# Designing an antibody Fv against UPF0122 protein E7680_05965

This site on UPF0122 protein E7680_05965, from Eubacteriales, asks a binder to handle two kinds of chemistry at once. Its mostly helical surface presents aromatic rings, which suit nonpolar partners, alongside acidic and basic groups, which are costly to take out of water unless they find polar partners.

Target sequence: MFEKDLKIGYLLDFYGEVLSERKRTVLDYYYNDDLSLAEIAAELGISRQAVRELISKAGEELRFLEEKLGLAERFRKTQECAGRLLELLDRNAPEGEVHQAAKELADAVR

Starting Fv: VH: EVQLVQSGAEVKKPGSSVKVSCKASGYLFTYFYIHWVRQAPGQGLEWIGYIFPLVGLTKYAQKFQGRVTLTSDKSTSTAYMELSSLRSEDTAVYYCARSGPVQPIYRVWGQGTTVTVSS VL: DIQMTQSPSSLSASVGDRVTITCRASEHIYNILSWYQQKPGKVPKLLIYNANRLKEGVPSRFSGSGSGTDFTLTISSLQPEDVATYYCQHFYRYPSTFGQGTRLEIK

Predicted starting complex, target first:
Amino acid sequence: MFEKDLKIGYLLDFYGEVLSERKRTVLDYYYNDDLSLAEIAAELGISRQAVRELISKAGEELRFLEEKLGLAERFRKTQECAGRLLELLDRNAPEGEVHQAAKELADAVR
Amino acid sequence: EVQLVQSGAEVKKPGSSVKVSCKASGYLFTYFYIHWVRQAPGQGLEWIGYIFPLVGLTKYAQKFQGRVTLTSDKSTSTAYMELSSLRSEDTAVYYCARSGPVQPIYRVWGQGTTVTVSS
Amino acid sequence: DIQMTQSPSSLSASVGDRVTITCRASEHIYNILSWYQQKPGKVPKLLIYNANRLKEGVPSRFSGSGSGTDFTLTISSLQPEDVATYYCQHFYRYPSTFGQGTRLEIK
């Protein structure tokens, strides 16, 4: 059974402009517009199975880009480190904890 | 199924507060930004701020700083906007909208929540 | 803050006309600009992003151009359903500001 991998919608934000227009369009329909395979098939004038294959191949391309470049995971880690640092500053945490969080943020951006 | 559903209309007195909810479905809630935008009657769109639910990171437009608080609840996939010290100029439709971390475009909008501030 | 100035503020045109709406940023924003359409009583909808990329499902009569500070939304052949207010918005940095809007009507 074909299932929607919601991480692909996230990766699409990072790498969608690197995809061919057709691959980007089908993923935007599927993940951002929430069209069914049948609705996308009607919109593109192709079979449901062809839509399914196009989504699968486009998704594989996004996963490959993330495996090689890691931009989405690096962004996520950097945001987590920054959020932790800001939380510590907002509650006036001990200076040692603040310094450690700052080091972790610096390490995440490398 | 990708949608943002907002709470219902509110009528408030000057000086009070309002809290509008925005429930997300159909995507990984913590991975995207929720922005808040308002539109006074007959006026254009005005950006209020955003929240990044993954870590609760917020940013506010300067004119709202000190009066607006954006929060989220990861367990219910819901974002909230609270605006305090209401005045008649705050009468507007308030929208939530989703953007990605790299492409900060609003592909998905809530239906809007009308807030009326009257004496 | 970056100011976005749209021109004209309102516009009346006939079905079939070529319509052009401009948006000027007070600072260089590269191509980090979107156009939205808002029909009366409806929520805004994304038309164009990255200055010239058409959102999926938007009719091909819509196009965007420009970079830097000057941007243009074009409707090549106006249709009755295009009656709306159009907004540009930059996303170059926060606060992310909108243009004041351009109201488009049919003569």

The structures and outcomes described here are all computed predictions, with no laboratory measurement behind them. Residues are numbered sequentially along each chain, without an antibody numbering scheme. Each candidate makes one change to the working design, meaning the best design so far.

## The heavy-chain CDR-H1 and CDR-H3 loops

The first candidate changes heavy-chain tyrosine 33 to isoleucine. The tyrosine, in CDR-H1, only grazes target Phe75. The modelled interaction gets weaker, and the tyrosine stays. Isoleucine finds no lasting partner, and heavy-chain Val102 stops packing against target Asp13. The shorter, branched side chain may lack the reach to fill the space left by the ring.

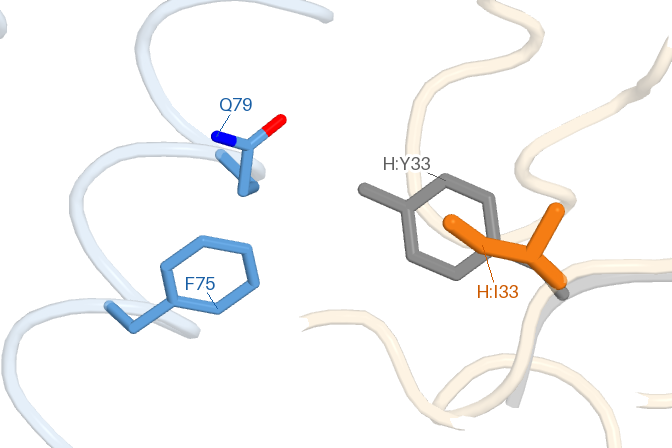
Heavy-chain tyrosine 33 to isoleucine near target Phe75 and Gln79, with the old side chain gray, the new one orange and target residues blue. Dashes in these pictures mark polar contacts in a single prediction; the text follows the consensus of the predictions, so the two can differ.

In CDR-H3, heavy-chain glutamine 103 to arginine replaces a residue that lies against target Asp13 and hydrogen-bonds to it through the backbone. This candidate is predicted to bind better and becomes the working design. Arginine keeps both contacts and adds a salt bridge to target Asp28, while heavy-chain Leu28 loses touch with target Lys7. A long, positive side chain plausibly suits this acidic patch.

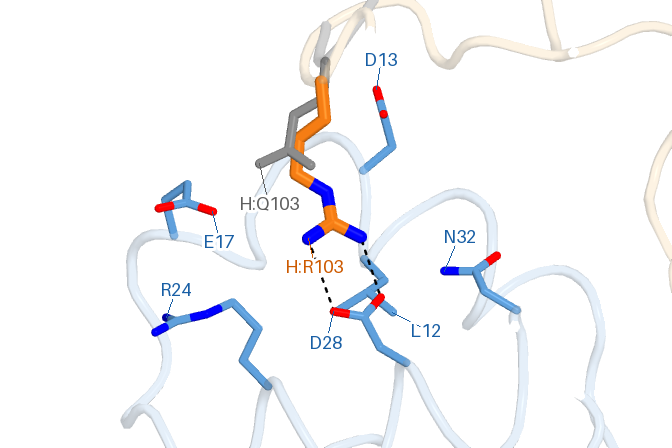
Heavy-chain glutamine 103 to arginine among target Asp13, Glu17, Arg24 and Asp28.

Heavy-chain tyrosine 31 to arginine changes a CDR-H1 residue that rests against target Tyr10 and Arg76. The modelled interaction gets much weaker, and the change is dropped. Arginine reaches the same two residues, but it brings a positive charge close to target Arg76. Repulsion probably adds to the cost of losing the ring.

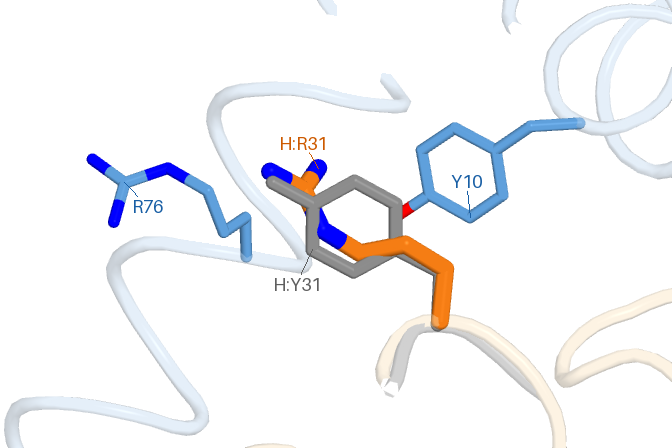
Heavy-chain tyrosine 31 to arginine beside target Tyr10 and Arg76.

Heavy-chain tyrosine 31 to aspartate puts the opposite charge in place of that same ring on target Tyr10 and Arg76. The candidate is predicted to bind far worse and is discarded. It yields no reliable bound arrangement, so its contacts cannot be read. Since both charges fare badly, the aromatic surface is likely what matters.

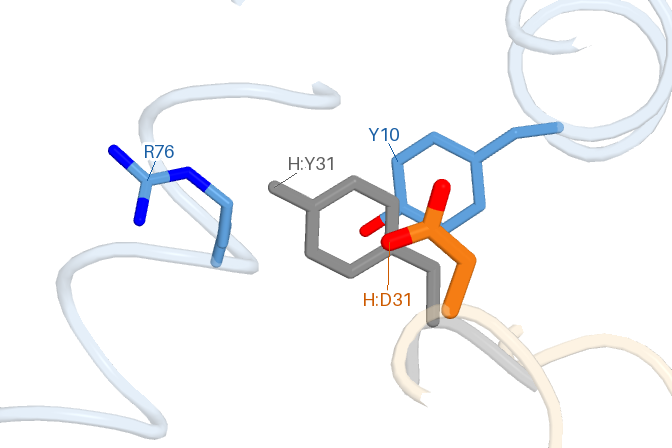
Heavy-chain tyrosine 31 to aspartate, shown with target Tyr10 and Arg76.

Heavy-chain serine 99 to lysine alters a CDR-H3 position with no consistent target contact. The modelled interaction gets stronger, and lysine is carried forward. It has no steady partner on the target either. Elsewhere, heavy-chain Leu28 regains target Lys7 and light-chain Tyr49 settles against target Glu17, while heavy-chain Glu1 loses a backbone hydrogen bond to target Asp34. The benefit may be indirect, perhaps through loop shape.

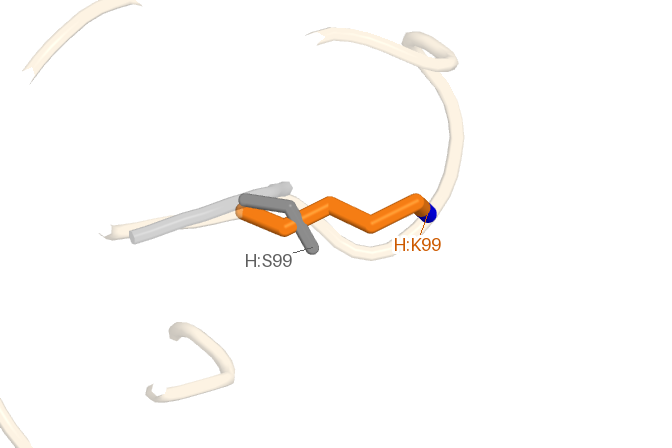
Heavy-chain serine 99 to lysine, with no target residue near enough to draw.

## The light-chain CDR-L1 loop

Light-chain tyrosine 30 to serine shortens a side chain that has no regular contact with the target. Predicted binding is about the same, so the working design keeps tyrosine. Serine also stays clear of the target. Heavy-chain Glu1 recovers its bond to target Asp34, and light-chain Glu56 loses its packing against target Asp33. This ring appears to contribute little to the interface.

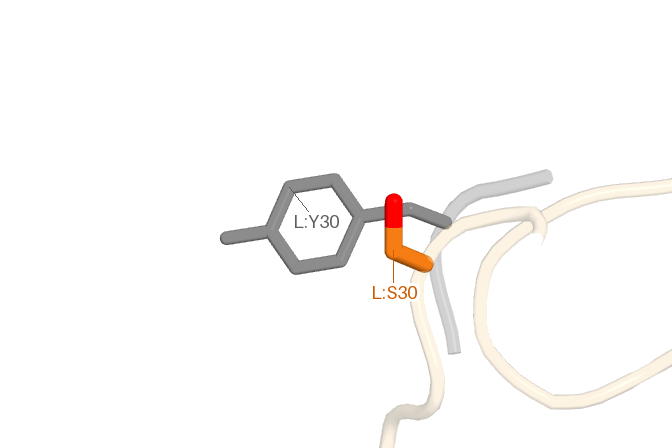
Light-chain tyrosine 30 to serine, with no target residue in drawing range.

## CDR-H2 and CDR-H1 along the target's Phe75 helix

Heavy-chain valine 55 to leucine lengthens a CDR-H2 side chain that sits against target Gly83. The candidate is predicted to bind worse, and valine remains. Leucine still meets that glycine, and heavy-chain Thr30 gains hydrogen bonding to target Arg76. However, heavy-chain Tyr33 and Phe52 both come away from target Phe75, and heavy-chain Arg103 loses a salt bridge to target Glu17. The added bulk may shift how the Fv sits.

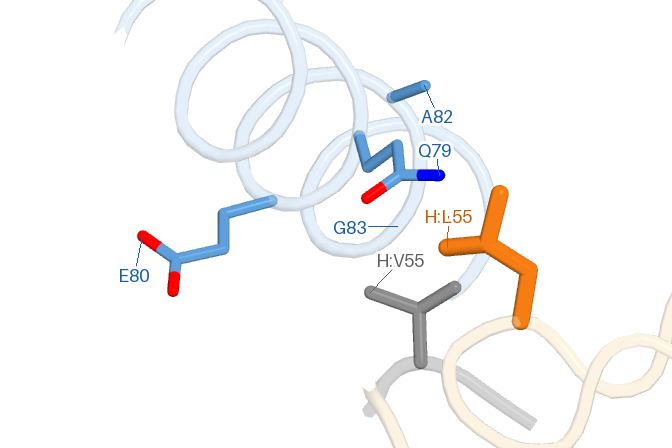
Heavy-chain valine 55 to leucine near target Gln79, Glu80, Ala82 and Gly83.

Heavy-chain tyrosine 31 to phenylalanine removes only the hydroxyl from the ring that meets target Tyr10 and Arg76. The modelled interaction holds roughly steady, and the change is not adopted. Phenylalanine packs against both residues as tyrosine does. Taken with the arginine and aspartate results, this suggests that the ring does the work and the hydroxyl is dispensable.

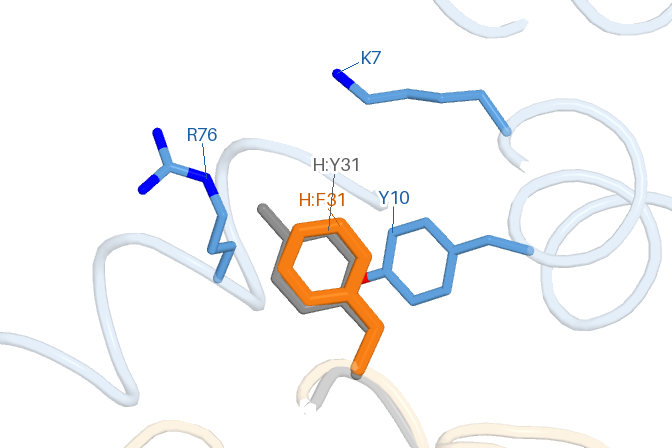
Heavy-chain tyrosine 31 to phenylalanine beside target Lys7, Tyr10 and Arg76.

Heavy-chain valine 55 to tyrosine places a ring where valine touches target Gly83. The modelled interaction gets weaker, so valine is again retained. Tyrosine spreads across target Gln79, Gly83 and Leu86, but heavy-chain Tyr33 loses target Phe75. Both larger residues at this position disturb packing on that phenylalanine, which may outweigh the contacts they add.

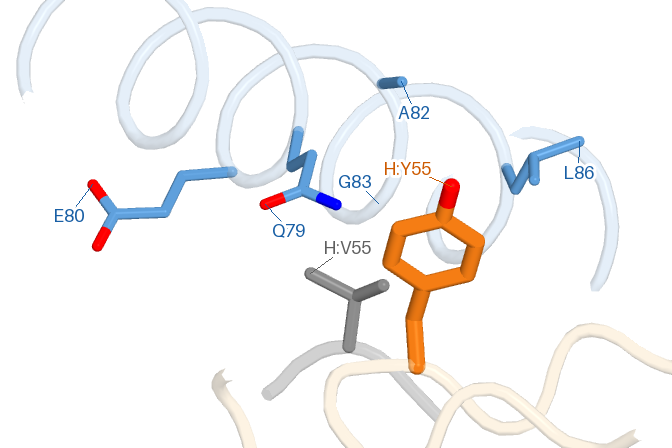
Heavy-chain valine 55 to tyrosine near target Gln79, Gly83 and Leu86.

Heavy-chain threonine 30 to asparagine swaps one small polar residue for another at a CDR-H1 position without a stable target contact. This candidate is predicted to bind better and takes over as the working design. Asparagine makes no lasting contact itself. Heavy-chain Val55, Leu57 and Pro101 gain packing against target Gln79, Leu86 and Asp13 respectively, and heavy-chain Glu1 no longer sits near the like charge of target Asp34, though heavy-chain Leu28 loses target Lys7. Asparagine allows backbone shapes that threonine resists, which might help the loops settle.

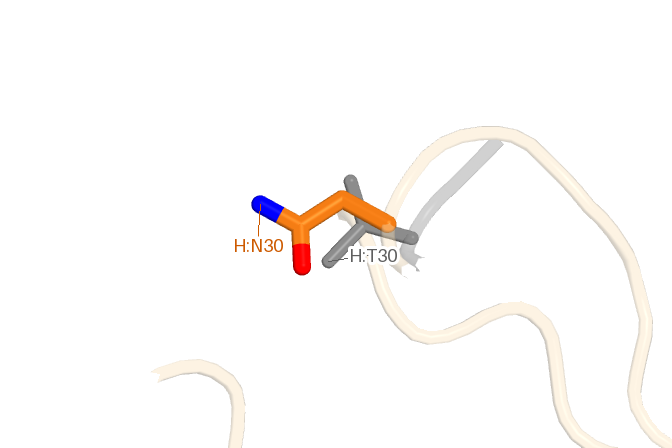
Heavy-chain threonine 30 to asparagine, with no target residue close enough to show.

## CDR-H3 around target Asp13

Heavy-chain arginine 103 to glutamine restores the starting residue. By now the arginine contacts target Asp13 and forms salt bridges with target Glu17 and Asp28, while lying near the positive target Arg24. Predicted binding hardly changes, and arginine stays. Glutamine keeps the contacts with target Asp13 but gives up both the bridges and the repulsion. Arginine's earlier advantage therefore seems to depend on context, since heavy-chain Lys99 and Asn30 have arrived in the meantime.

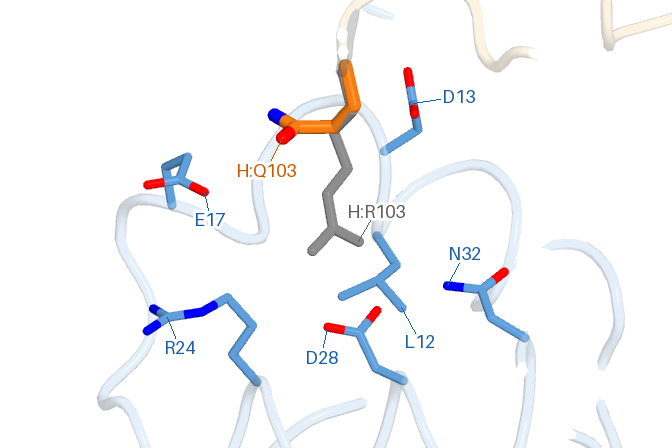
Heavy-chain arginine 103 to glutamine among target Asp13, Glu17, Arg24 and Asp28.

Heavy-chain proline 101 to glycine changes a residue that lies against target Tyr10, Asp13, Phe14 and Phe75. The modelled interaction gets far weaker, and proline is kept. Glycine offers only a backbone hydrogen bond to target Asp13. Heavy-chain Val102 picks up target Phe75, but heavy-chain Tyr33 and Phe52 lose it. Removing the proline ring probably leaves an aromatic hollow underfilled and loosens the loop.

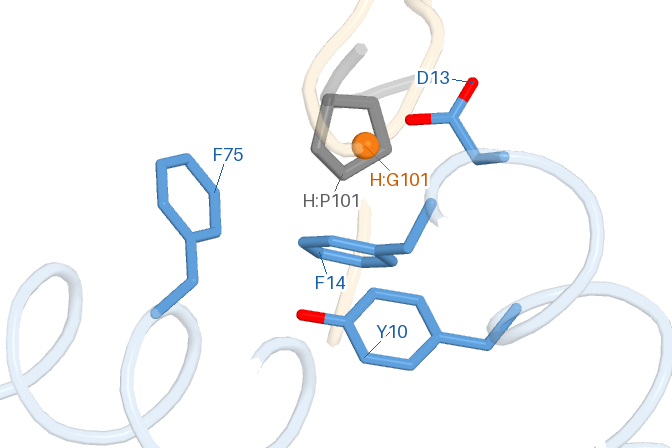
Heavy-chain proline 101 to glycine among target Tyr10, Asp13, Phe14 and Phe75.

Heavy-chain proline 101 to arginine puts a long, charged side chain where proline meets the same target rings and aspartate. The candidate is predicted to bind much worse and is set aside. Its placement on the target is too uncertain to assign contacts. Together with glycine, it suggests that this spot needs something compact, rigid and nonpolar.

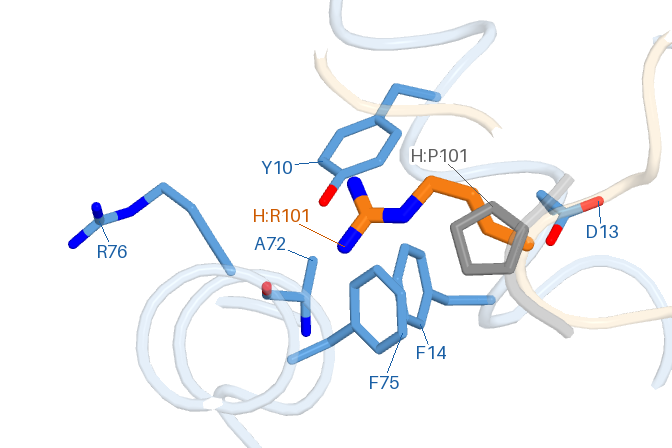
Heavy-chain proline 101 to arginine, overlaid on the earlier design's pose, with target Tyr10, Asp13, Phe14 and Phe75.

## Around the aromatic cluster and target Glu17

Heavy-chain leucine 54 to phenylalanine enlarges a CDR-H2 residue that just brushes target Arg76 and Glu80. The modelled interaction is about as strong as before, and leucine stays. The ring packs against target Arg76, Gln79 and Glu80, while heavy-chain Val55 loses that glutamate. The candidate may simply trade one contact for another on a polar surface.

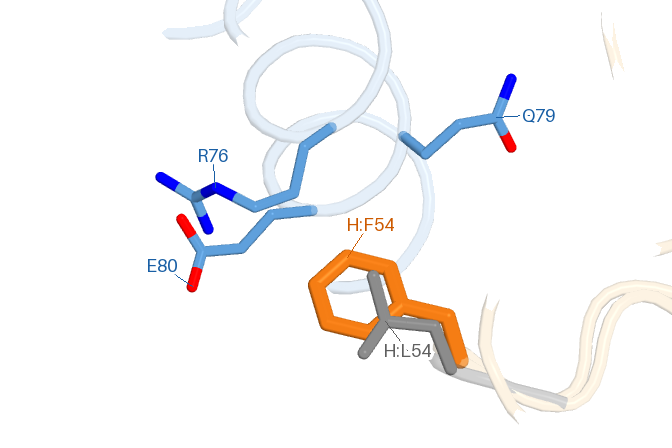
Heavy-chain leucine 54 to phenylalanine beside target Arg76, Gln79 and Glu80.

Heavy-chain valine 102 to asparagine makes a CDR-H3 position polar. Valine leans on target Asp13 and Phe14, with a backbone hydrogen bond to the aspartate. The candidate is predicted to bind about equally well and is not carried forward. Asparagine preserves those contacts and adds a hydrogen bond to the backbone of target Asp13, while heavy-chain Leu57 loses target Leu86. The new bond may only repay the cost of taking an amide out of water.

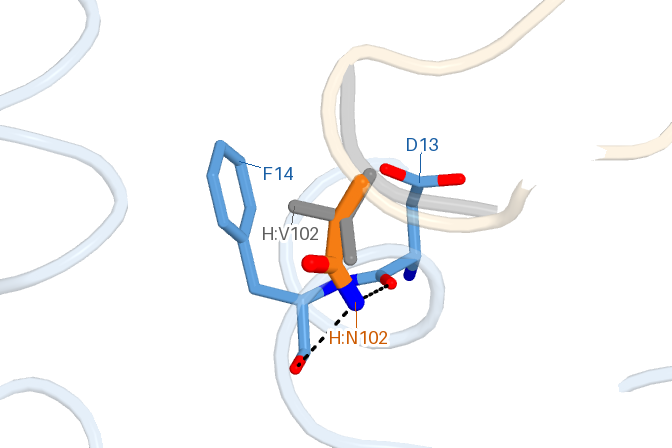
Heavy-chain valine 102 to asparagine beside target Asp13 and Phe14.

Heavy-chain phenylalanine 32 to tyrosine adds a hydroxyl to a CDR-H1 ring that rests on target Tyr10. Predicted binding stays roughly level, leaving phenylalanine in place. Tyrosine keeps the packing and hydrogen-bonds to the backbone of target Gly9 and Tyr10. Target Glu17, however, loses its salt bridge with heavy-chain Arg103 and its hydrogen bond with light-chain Tyr49, so gains and losses may cancel.

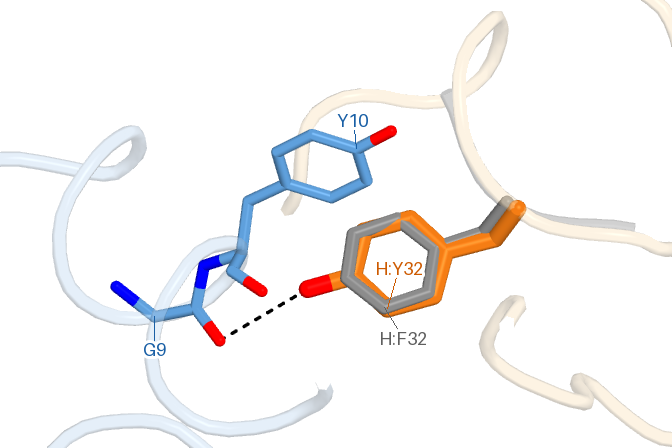
Heavy-chain phenylalanine 32 to tyrosine near target Gly9 and Tyr10.

Light-chain tyrosine 49 to tryptophan changes a framework residue that hydrogen-bonds to target Glu17. The modelled interaction is essentially unchanged, and tyrosine remains. Tryptophan packs against the glutamate instead, and heavy-chain Arg103 loses its salt bridge to it. The broader ring may make up for the missing polar contacts.

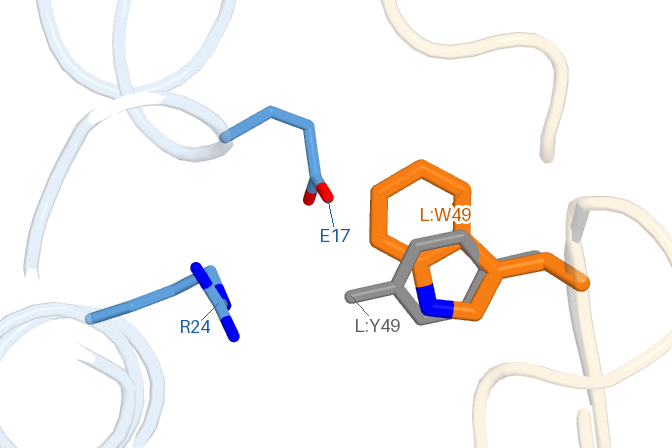
Light-chain tyrosine 49 to tryptophan near target Glu17 and Arg24.

## The whole interface

The best design carries three heavy-chain changes: threonine 30 to asparagine, serine 99 to lysine and glutamine 103 to arginine. It is predicted to bind far better than the starting Fv, and its interface is modelled with confidence.

Final Fv: VH: EVQLVQSGAEVKKPGSSVKVSCKASGYLFNYFYIHWVRQAPGQGLEWIGYIFPLVGLTKYAQKFQGRVTLTSDKSTSTAYMELSSLRSEDTAVYYCARKGPVRPIYRVWGQGTTVTVSS VL: DIQMTQSPSSLSASVGDRVTITCRASEHIYNILSWYQQKPGKVPKLLIYNANRLKEGVPSRFSGSGSGTDFTLTISSLQPEDVATYYCQHFYRYPSTFGQGTRLEIK

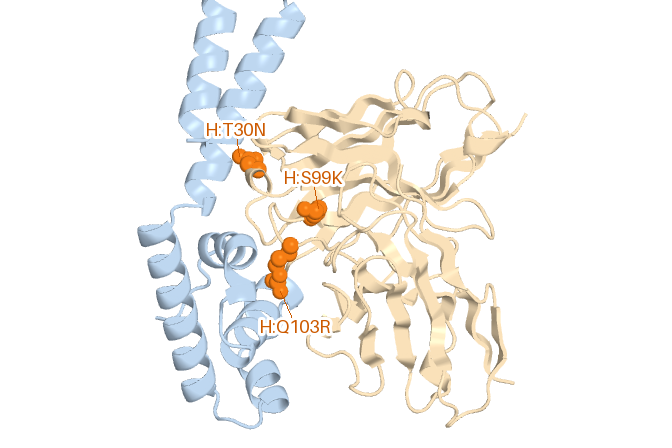
The whole final complex, with the target pale blue, the binder pale orange and side chains that differ from the start as orange spheres.

The predictions favor close nonpolar packing on target Tyr10, Phe14 and Phe75. This calls for proline at heavy-chain 101 and an aromatic ring, tyrosine or phenylalanine, at heavy-chain 31, with heavy-chain Tyr33 and Phe52 against target Phe75. Heavy-chain 55 does best as the small valine.

On the acidic patch, the favored design holds target Asp13 through the backbone of heavy-chain 102 and 103, where the side chains allow some latitude. Heavy-chain Arg103 and Arg107 and light-chain Arg53 and Lys55 supply positive partners for target Glu17, Asp28 and Asp33, although glutamine serves about as well at heavy-chain 103 in the final setting. The predictions also favor heavy-chain Asn30 and Lys99, which seem to act indirectly.

They argue against a charged residue at heavy-chain 31, isoleucine at heavy-chain 33, extra bulk at heavy-chain 55, and glycine or arginine at heavy-chain 101. Added contacts bring little predicted benefit when existing ones are lost in exchange, so packing on the target's aromatic cluster is the first thing to preserve.